The starting design was a nanobody that sat against a helix and the neighboring loops of its target, a MIP18 family-like domain-containing protein, using all three CDRs and part of its framework. The structures and effects on binding described here came from computation, so they are presumably sensible estimates, but none was measured.

Target sequence: MEQMQQVNPLLEYLKEVYDPELGVNIVDLGLVYEVQEEPERVSVRMTLTTPGCPLHDTILGAVKWVLQEHTDHKDVDVQLVWEPQWSPDMMSKEAKEMLGYF

Starting nanobody: DVQLQASGGGSVQAGGSLRLSCVASQNISGFNIFGWYRQVPGSQRERVALIMADFPTYAGSVEGRFTISRDNAKNSIYLQMNNLKPEDSAVYYCRASDSDSYWGQGTQVTVSS

The two are predicted to dock like this:
């Protein structure tokens, strides 16, 4: 899908951010729905595996850190969304294997 | 508001070890994101280690050699650096975050071949 390619470098940077309970990066977990660099800021639309995760602010904070570092400290807007609802099918093949989904 | 004091730098021969310390002026038990960065003059500052809650990650160039840790009782974050190489020579900075980011002043690490 051609439009997904315009944000691919930012997705690679986001692989540096892990879910600290699962030990898997948020991109391989399928948590990042959209990431886009704009002239004045970077926008992220993402979700979490559970709505009540006590570490959600930690994950969102790390997303901000990582993107600021790779985008010359642009302002980062991280939007937490619940649609579409995350499911294990959104994980990469590698993440499914790591977490025991065969 | 939060003051970070980095220390533990110095000169060491290649293959040696150093332990950097970063002491906060306030209780850091409420912070969940800590990092160590380094900068060589004329280059951009790079992150070498990040700890999210209790989950550490590392830049590929230091993985297996560096260990980030925290001790909430001492309000401190550490970087244990083993098997040091000349390319590890830099000024090292610690960083902590809650809603705002706080930076320490740097500590110089110099590794001679």

Residues are numbered sequentially along each chain, without an antibody numbering scheme. At the center of the site lay the target's Trp65, surrounded by the nanobody's Ile33, Tyr37, Leu50, Arg95 and Ser97 and hydrogen-bonded to its Ser101. One helical turn along, the target's Glu69 accepted a hydrogen bond from Tyr37 and formed salt bridges with the nanobody's Arg47 and Arg95, while Arg47 also reached the target's Glu16. To one side, CDR2 covered the target's loop around Tyr18 and the beginning of the helix.

The first round tried Met52Gln in CDR2, where the methionine lay among the target's Val17, Thr58, Ile59 and Ala62. The substitution was predicted to diminish binding and was dropped. Glutamine hydrogen-bonded to the backbone of the target's Tyr18 and stayed against Thr58 and Ala62, but gave up Val17 and Ile59. Elsewhere, the nanobody's Tyr37 gained a hydrogen bond to Trp65 and its Ile33 left Thr58. The new polar contacts apparently did not repay the lost packing.

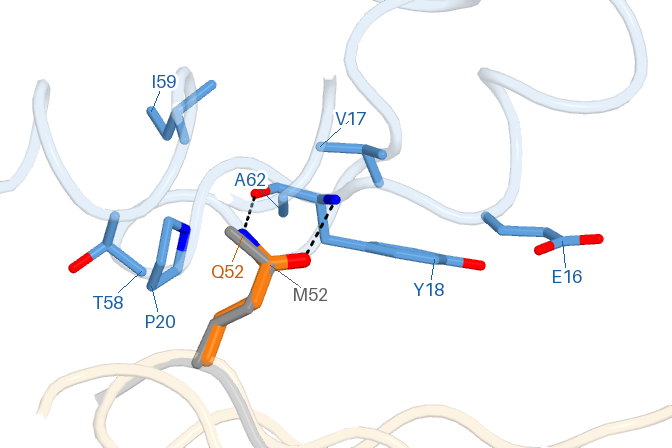
Met52Gln near the target's Val17, Tyr18, Thr58 and Ala62, with the old side chain in gray, the new one in orange and target residues in blue. These views use one predicted model apiece and draw its polar contacts as dashes; the description keeps to bonds found in a majority of the models.

Next came Arg95Val in CDR3, replacing an arginine that rested on the target's Trp65 and paired with its Glu69. This was predicted to be severely damaging. No reliable bound arrangement emerged, so the valine's contacts could not be read. A short, uncharged side chain probably lacked the reach to both cover the indole ring and meet a polar partner beyond it.

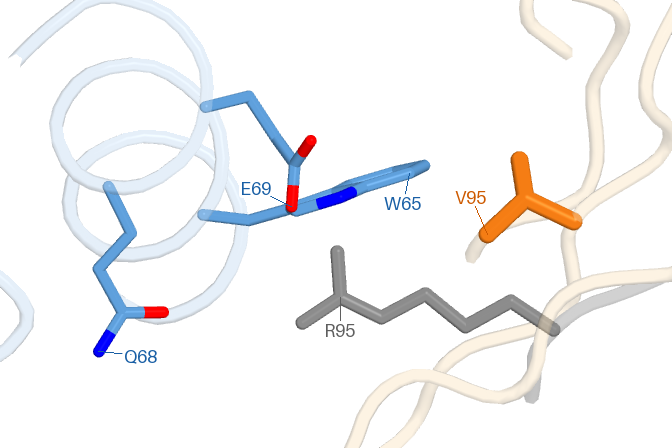
Arg95Val beside the target's Trp65, Gln68 and Glu69.

Ala96Val enlarged the adjacent CDR3 residue, which only grazed the target's Trp65. Predicted binding fell sharply, and the nanobody could not be placed with confidence. The alanine's marginal contact did not explain so large a loss.

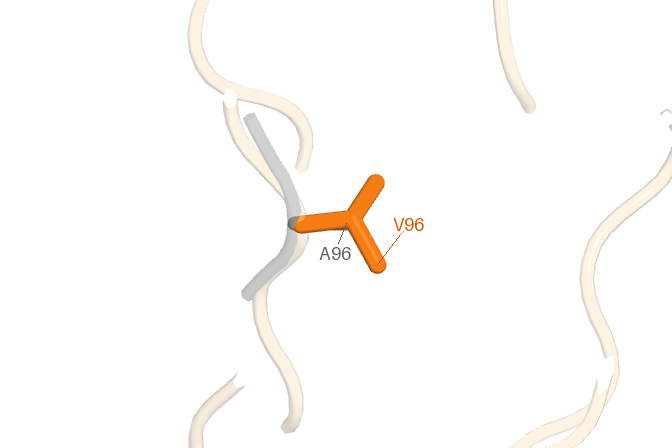
Ala96Val laid onto the earlier design's pose, with no target residue close enough to be drawn.

The fourth round put Arg95Ile into the starting design, again replacing the side chain that spanned the target's Trp65 and Glu69. It was predicted to diminish binding greatly and left the pose uncertain. Isoleucine offers more nonpolar surface than valine, so the shared result suggested that hydrophobic bulk could not stand in for arginine's length and charged tip.

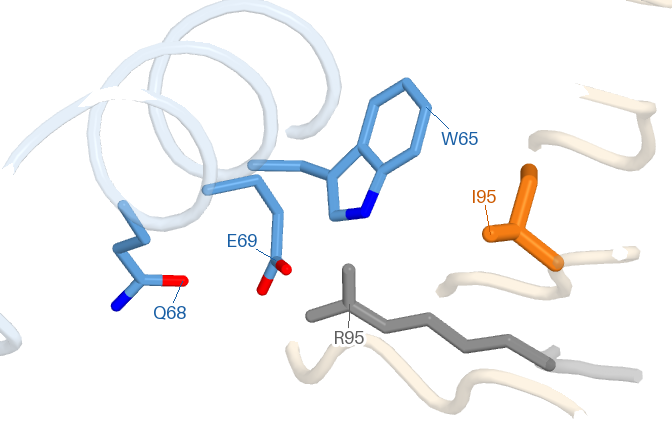
Arg95Ile with the target's Trp65, Gln68 and Glu69.

Phe55Tyr added a hydroxyl to the CDR2 ring that lay against the target's Tyr18, Pro20 and Gly23. The change was predicted to be highly damaging, and no dependable complex was obtained. Proline and glycine let an aromatic ring approach a loop closely, and such a fit may have left no room for a hydroxyl or no partner to satisfy it.

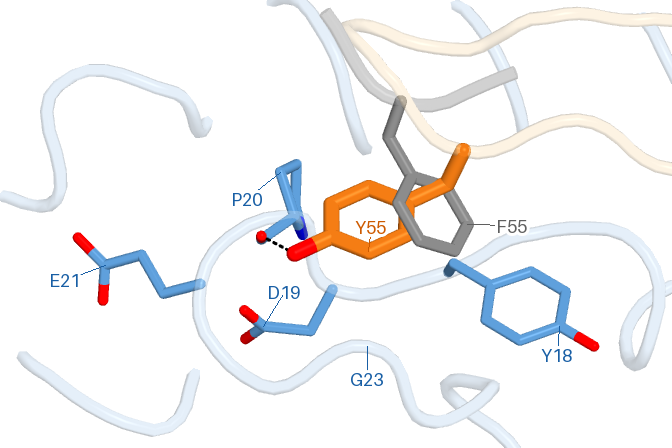
Phe55Tyr at the target loop containing Tyr18, Pro20, Glu21 and Gly23.

In CDR1, Ile33Thr altered a residue that touched Thr58, Gly61 and Trp65 on the target's helix. A steep drop in binding was predicted, with no trustworthy pose. A glycine leaves a shallow hollow on a helix, and threonine, though branched like isoleucine, was probably too small and polar to fill this one.

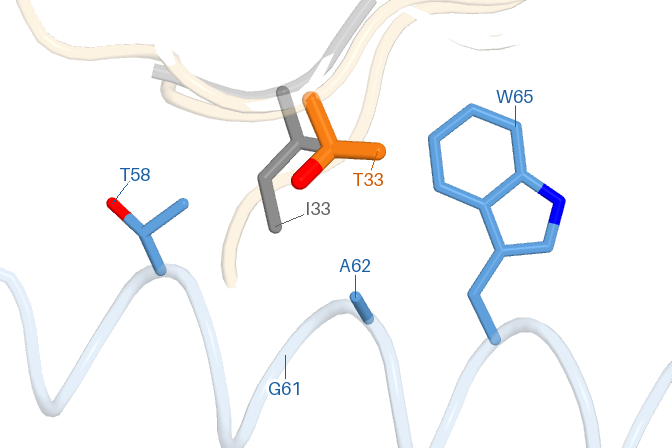
Ile33Thr facing the target's Thr58, Gly61, Ala62 and Trp65.

Round seven tested Phe55Leu, exchanging the ring on the target's Tyr18, Pro20 and Gly23 for an aliphatic side chain. This was predicted to weaken binding greatly, and the placement of the nanobody remained unresolved. Together with the tyrosine result, it suggested that the loop preferred a side chain both flat and wholly nonpolar.

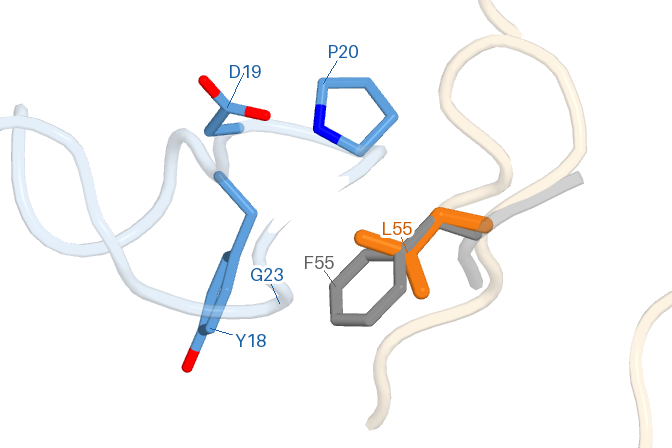
Phe55Leu near the target's Tyr18, Asp19, Pro20 and Gly23.

Arg95Gln placed a neutral amide where the nanobody's arginine had met the target's Trp65 and Glu69. The prediction was for much poorer binding than in the starting design, again without a credible pose. Polarity alone seemed insufficient, since glutamine, like valine and isoleucine, is shorter than arginine and lacks the flat, cationic group that pairs well with an indole.

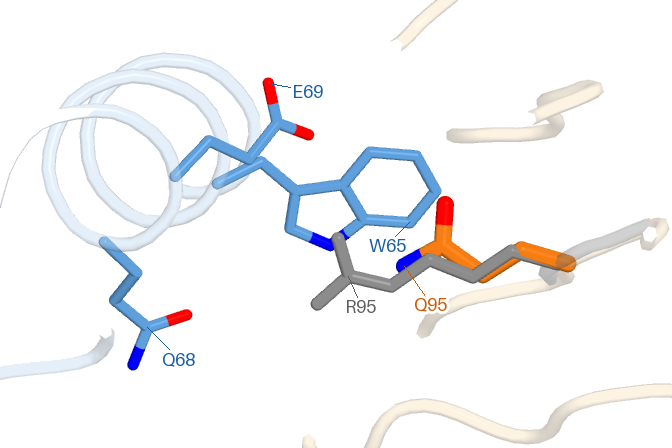
Arg95Gln laid onto the earlier design's pose, beside the target's Trp65, Gln68 and Glu69.

With Ile33Met, an unbranched chain replaced the isoleucine lying on the target's Thr58, Gly61 and Trp65. The substitution was predicted to be very damaging, and its contacts could not be assigned. Threonine had kept the branching and methionine the hydrophobicity, so the position probably needed both. The starting nanobody remained the best design so far.

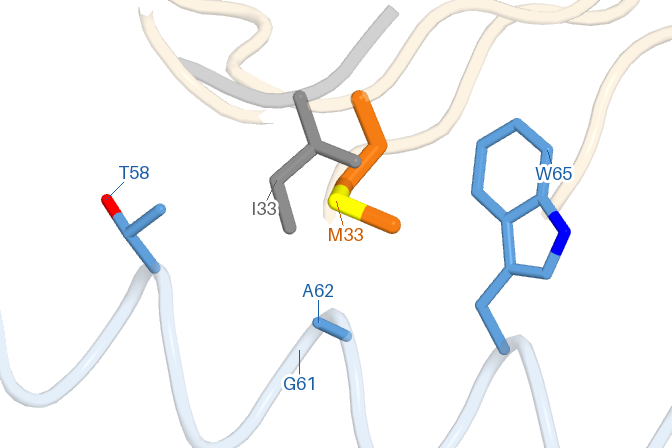
Ile33Met with the target's Thr58, Gly61, Ala62 and Trp65.

The tenth round introduced Ser97Asn in CDR3, where the serine leaned on the target's Trp65. It was predicted to boost binding, and the variant became the best design so far. The asparagine itself only brushed Trp65. Nearby, the nanobody's Arg95 traded its salt bridge with Glu69 for a hydrogen bond to the target's Gln68, while its Ile33 lost touch with Gly61. These contacts did not clearly account for the gain, which may have come from a resettling of CDR3. They did suggest that the value of Arg95 went beyond its pairing with Glu69.

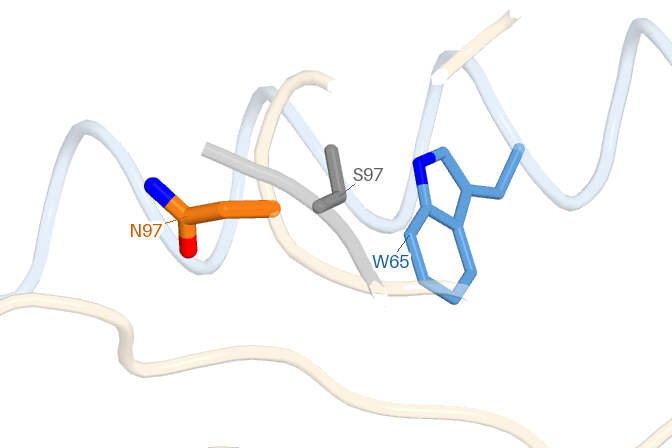
Ser97Asn next to the target's Trp65.

On the design carrying Asn97, Leu50Arg changed a CDR2 residue that lay against the target's Trp65. Binding was predicted to diminish sharply. The arginine kept that contact and formed salt bridges with the target's Glu16 and Glu69, but the whole pose shifted. The nanobody's Arg47 lost its hold on Glu69 and its Thr57 moved from Tyr18 to Glu16, while Arg95 regained Glu69 and Asn97 settled onto Trp65. The added charge probably competed for acidic partners that Arg47 already served, showing how new salt bridges can accompany a poorer overall fit.

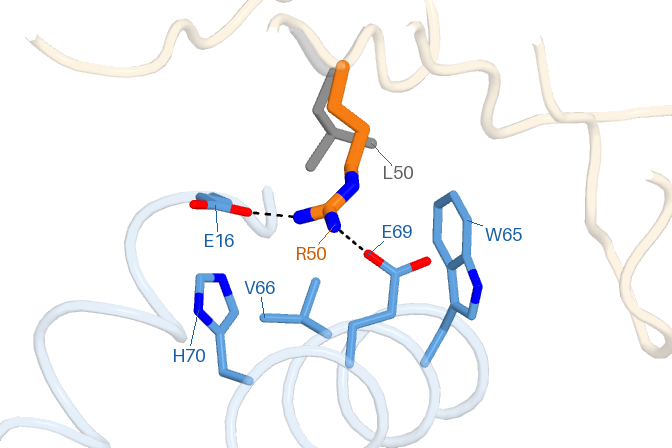
Leu50Arg near the target's Glu16, Trp65 and Glu69, with the old binder laid onto the new pose.

Phe55Tyr was then tried alongside Asn97, with the phenylalanine still covering the target's Tyr18, Pro20 and Gly23. As before, it was predicted to be severely damaging and gave no reliable pose. The repetition strengthened the inference that the hydroxyl itself was unsuited to this site.

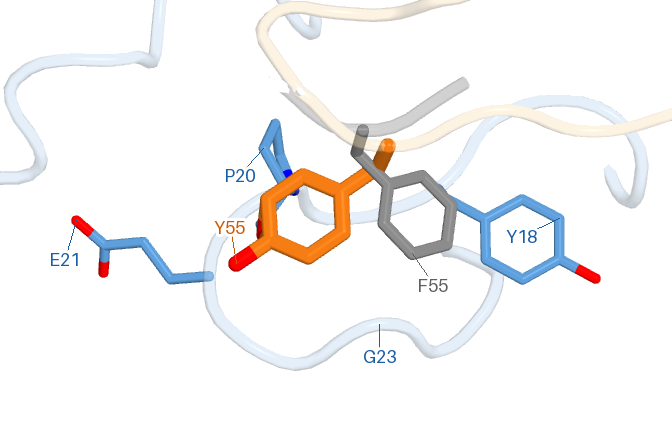
Phe55Tyr beside the target's Tyr18, Pro20, Glu21 and Gly23.

Leu50Tyr set an aromatic ring in place of the leucine adjoining the target's Trp65. Relative to the best design so far, a large loss of binding was predicted, and no convincing complex formed. Tyrosine and arginine are both longer and more polar than leucine, so this spot probably suited a compact hydrophobic residue.

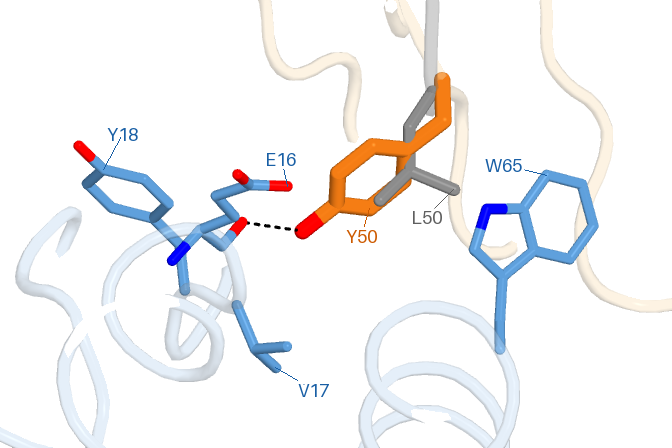
Leu50Tyr among the target's Glu16, Val17, Tyr18 and Trp65.

Round fourteen applied Ile33Thr to the Asn97 design, in which the isoleucine contacted the target's Ala62 and Trp65. It was again predicted to diminish binding greatly, leaving the pose in doubt. Although its partners had changed somewhat, the position still appeared to need the full nonpolar shape of isoleucine.

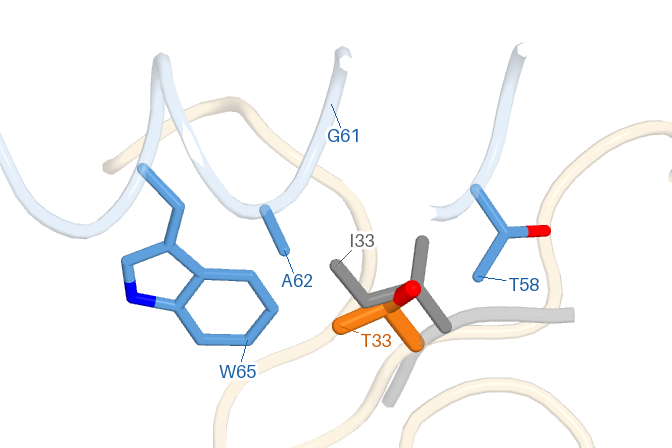
Ile33Thr near the target's Thr58, Gly61, Ala62 and Trp65.

Met52Gln was likewise revisited with Asn97 present, where the methionine touched the target's Val17, Tyr18, Pro20, Thr58, Ile59 and Ala62. This time it was predicted to be advantageous, and the double variant became the best design so far. Glutamine hydrogen-bonded to the backbones of both Tyr18 and Thr58, linking the target's loop and helix while resting against those residues and Ala62. In CDR1, Asn32 exchanged its packing on Thr58 for a backbone hydrogen bond to it and gained a hydrogen bond to the target's Asp57, and Ile33 returned to Gly61.

An amide must shed water to enter an interface, a cost best repaid when its hydrogen-bonding groups find partners. In the first round the glutamine had bonded only to Tyr18. The added link to Thr58 and the closer engagement of CDR1 plausibly explained why the same substitution fared differently after Ser97Asn.

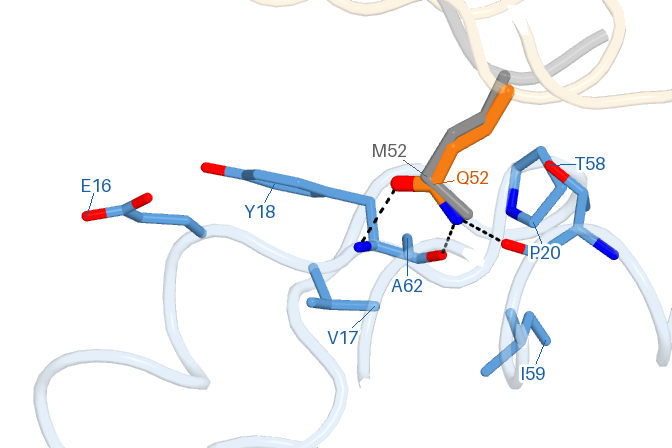
Met52Gln with the target's Val17, Tyr18, Pro20, Thr58, Ile59 and Ala62.

With Gln52 and Asn97 in place, Phe34Trp enlarged a CDR1 residue that scarcely reached the target's Trp65. It was predicted to be tolerated, with binding essentially unchanged, and was not carried forward. The tryptophan made equally faint contact, so its larger ring presumably added nothing to the interface.

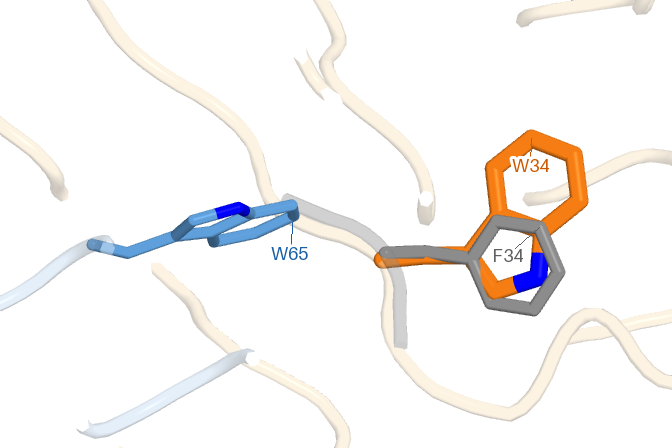
Phe34Trp and the target's Trp65.

Asp100Glu lengthened by one methylene a CDR3 side chain that formed a salt bridge with the target's Lys64. The substitution was predicted to be strongly damaging and was discarded. Glutamate found no stable partner, and the losses spread across the nanobody: Asn32 lost its hydrogen bond to Asp57, Gln52 its bond to the Thr58 backbone, and Ala53 its contact with the target's Leu55. Since the charge was unchanged, the exact placement of the carboxylate probably mattered, perhaps by steadying the nanobody's orientation.

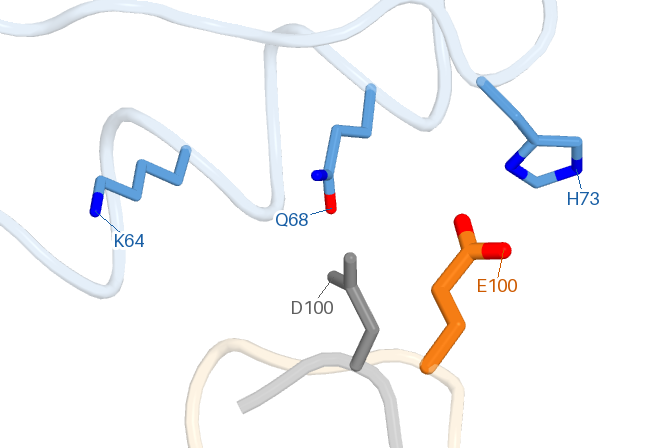
Asp100Glu near the target's Lys64, Gln68 and His73.

The best design overall was Met52Gln/Ser97Asn. It was predicted to bind far better than the starting nanobody, although its modelled interface carried only moderate confidence.

Final nanobody: DVQLQASGGGSVQAGGSLRLSCVASQNISGFNIFGWYRQVPGSQRERVALIQADFPTYAGSVEGRFTISRDNAKNSIYLQMNNLKPEDSAVYYCRANDSDSYWGQGTQVTVSS

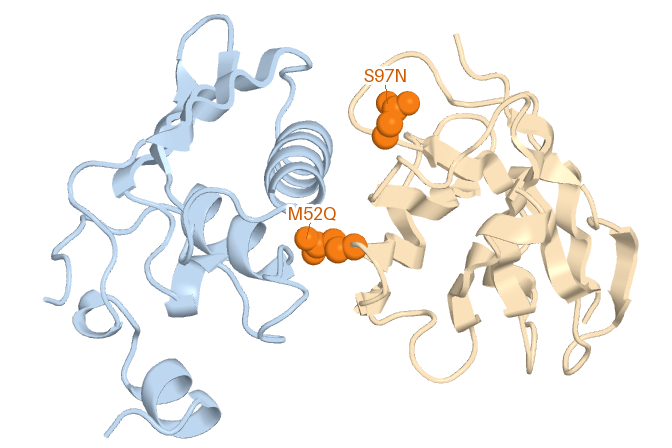
The whole final complex, with the target in pale blue, the nanobody in pale orange and the side chains of Met52Gln/Ser97Asn as orange spheres.

Taken together, the predictions favored a binder that enclosed the target's Trp65 with a branched hydrophobic residue at Ile33, a compact one at Leu50 and a long cationic one at Arg95. They also favored a plain aromatic ring at Phe55 against the target's Tyr18 loop, and a short acid at Asp100 for its Lys64. The framework's Tyr37 and Arg47, which were never varied, served the target's acidic patch at Glu69 and Glu16. Asparagine was preferred to serine at position 97, and only in its presence was glutamine preferred at 52, where it bridged the target's backbone at Tyr18 and Thr58. The changes to avoid, by these predictions, were shorter neutral residues at 95, larger polar ones at 50, valine at 96, and even seemingly conservative changes of shape, polarity or length at 33, 55 and 100.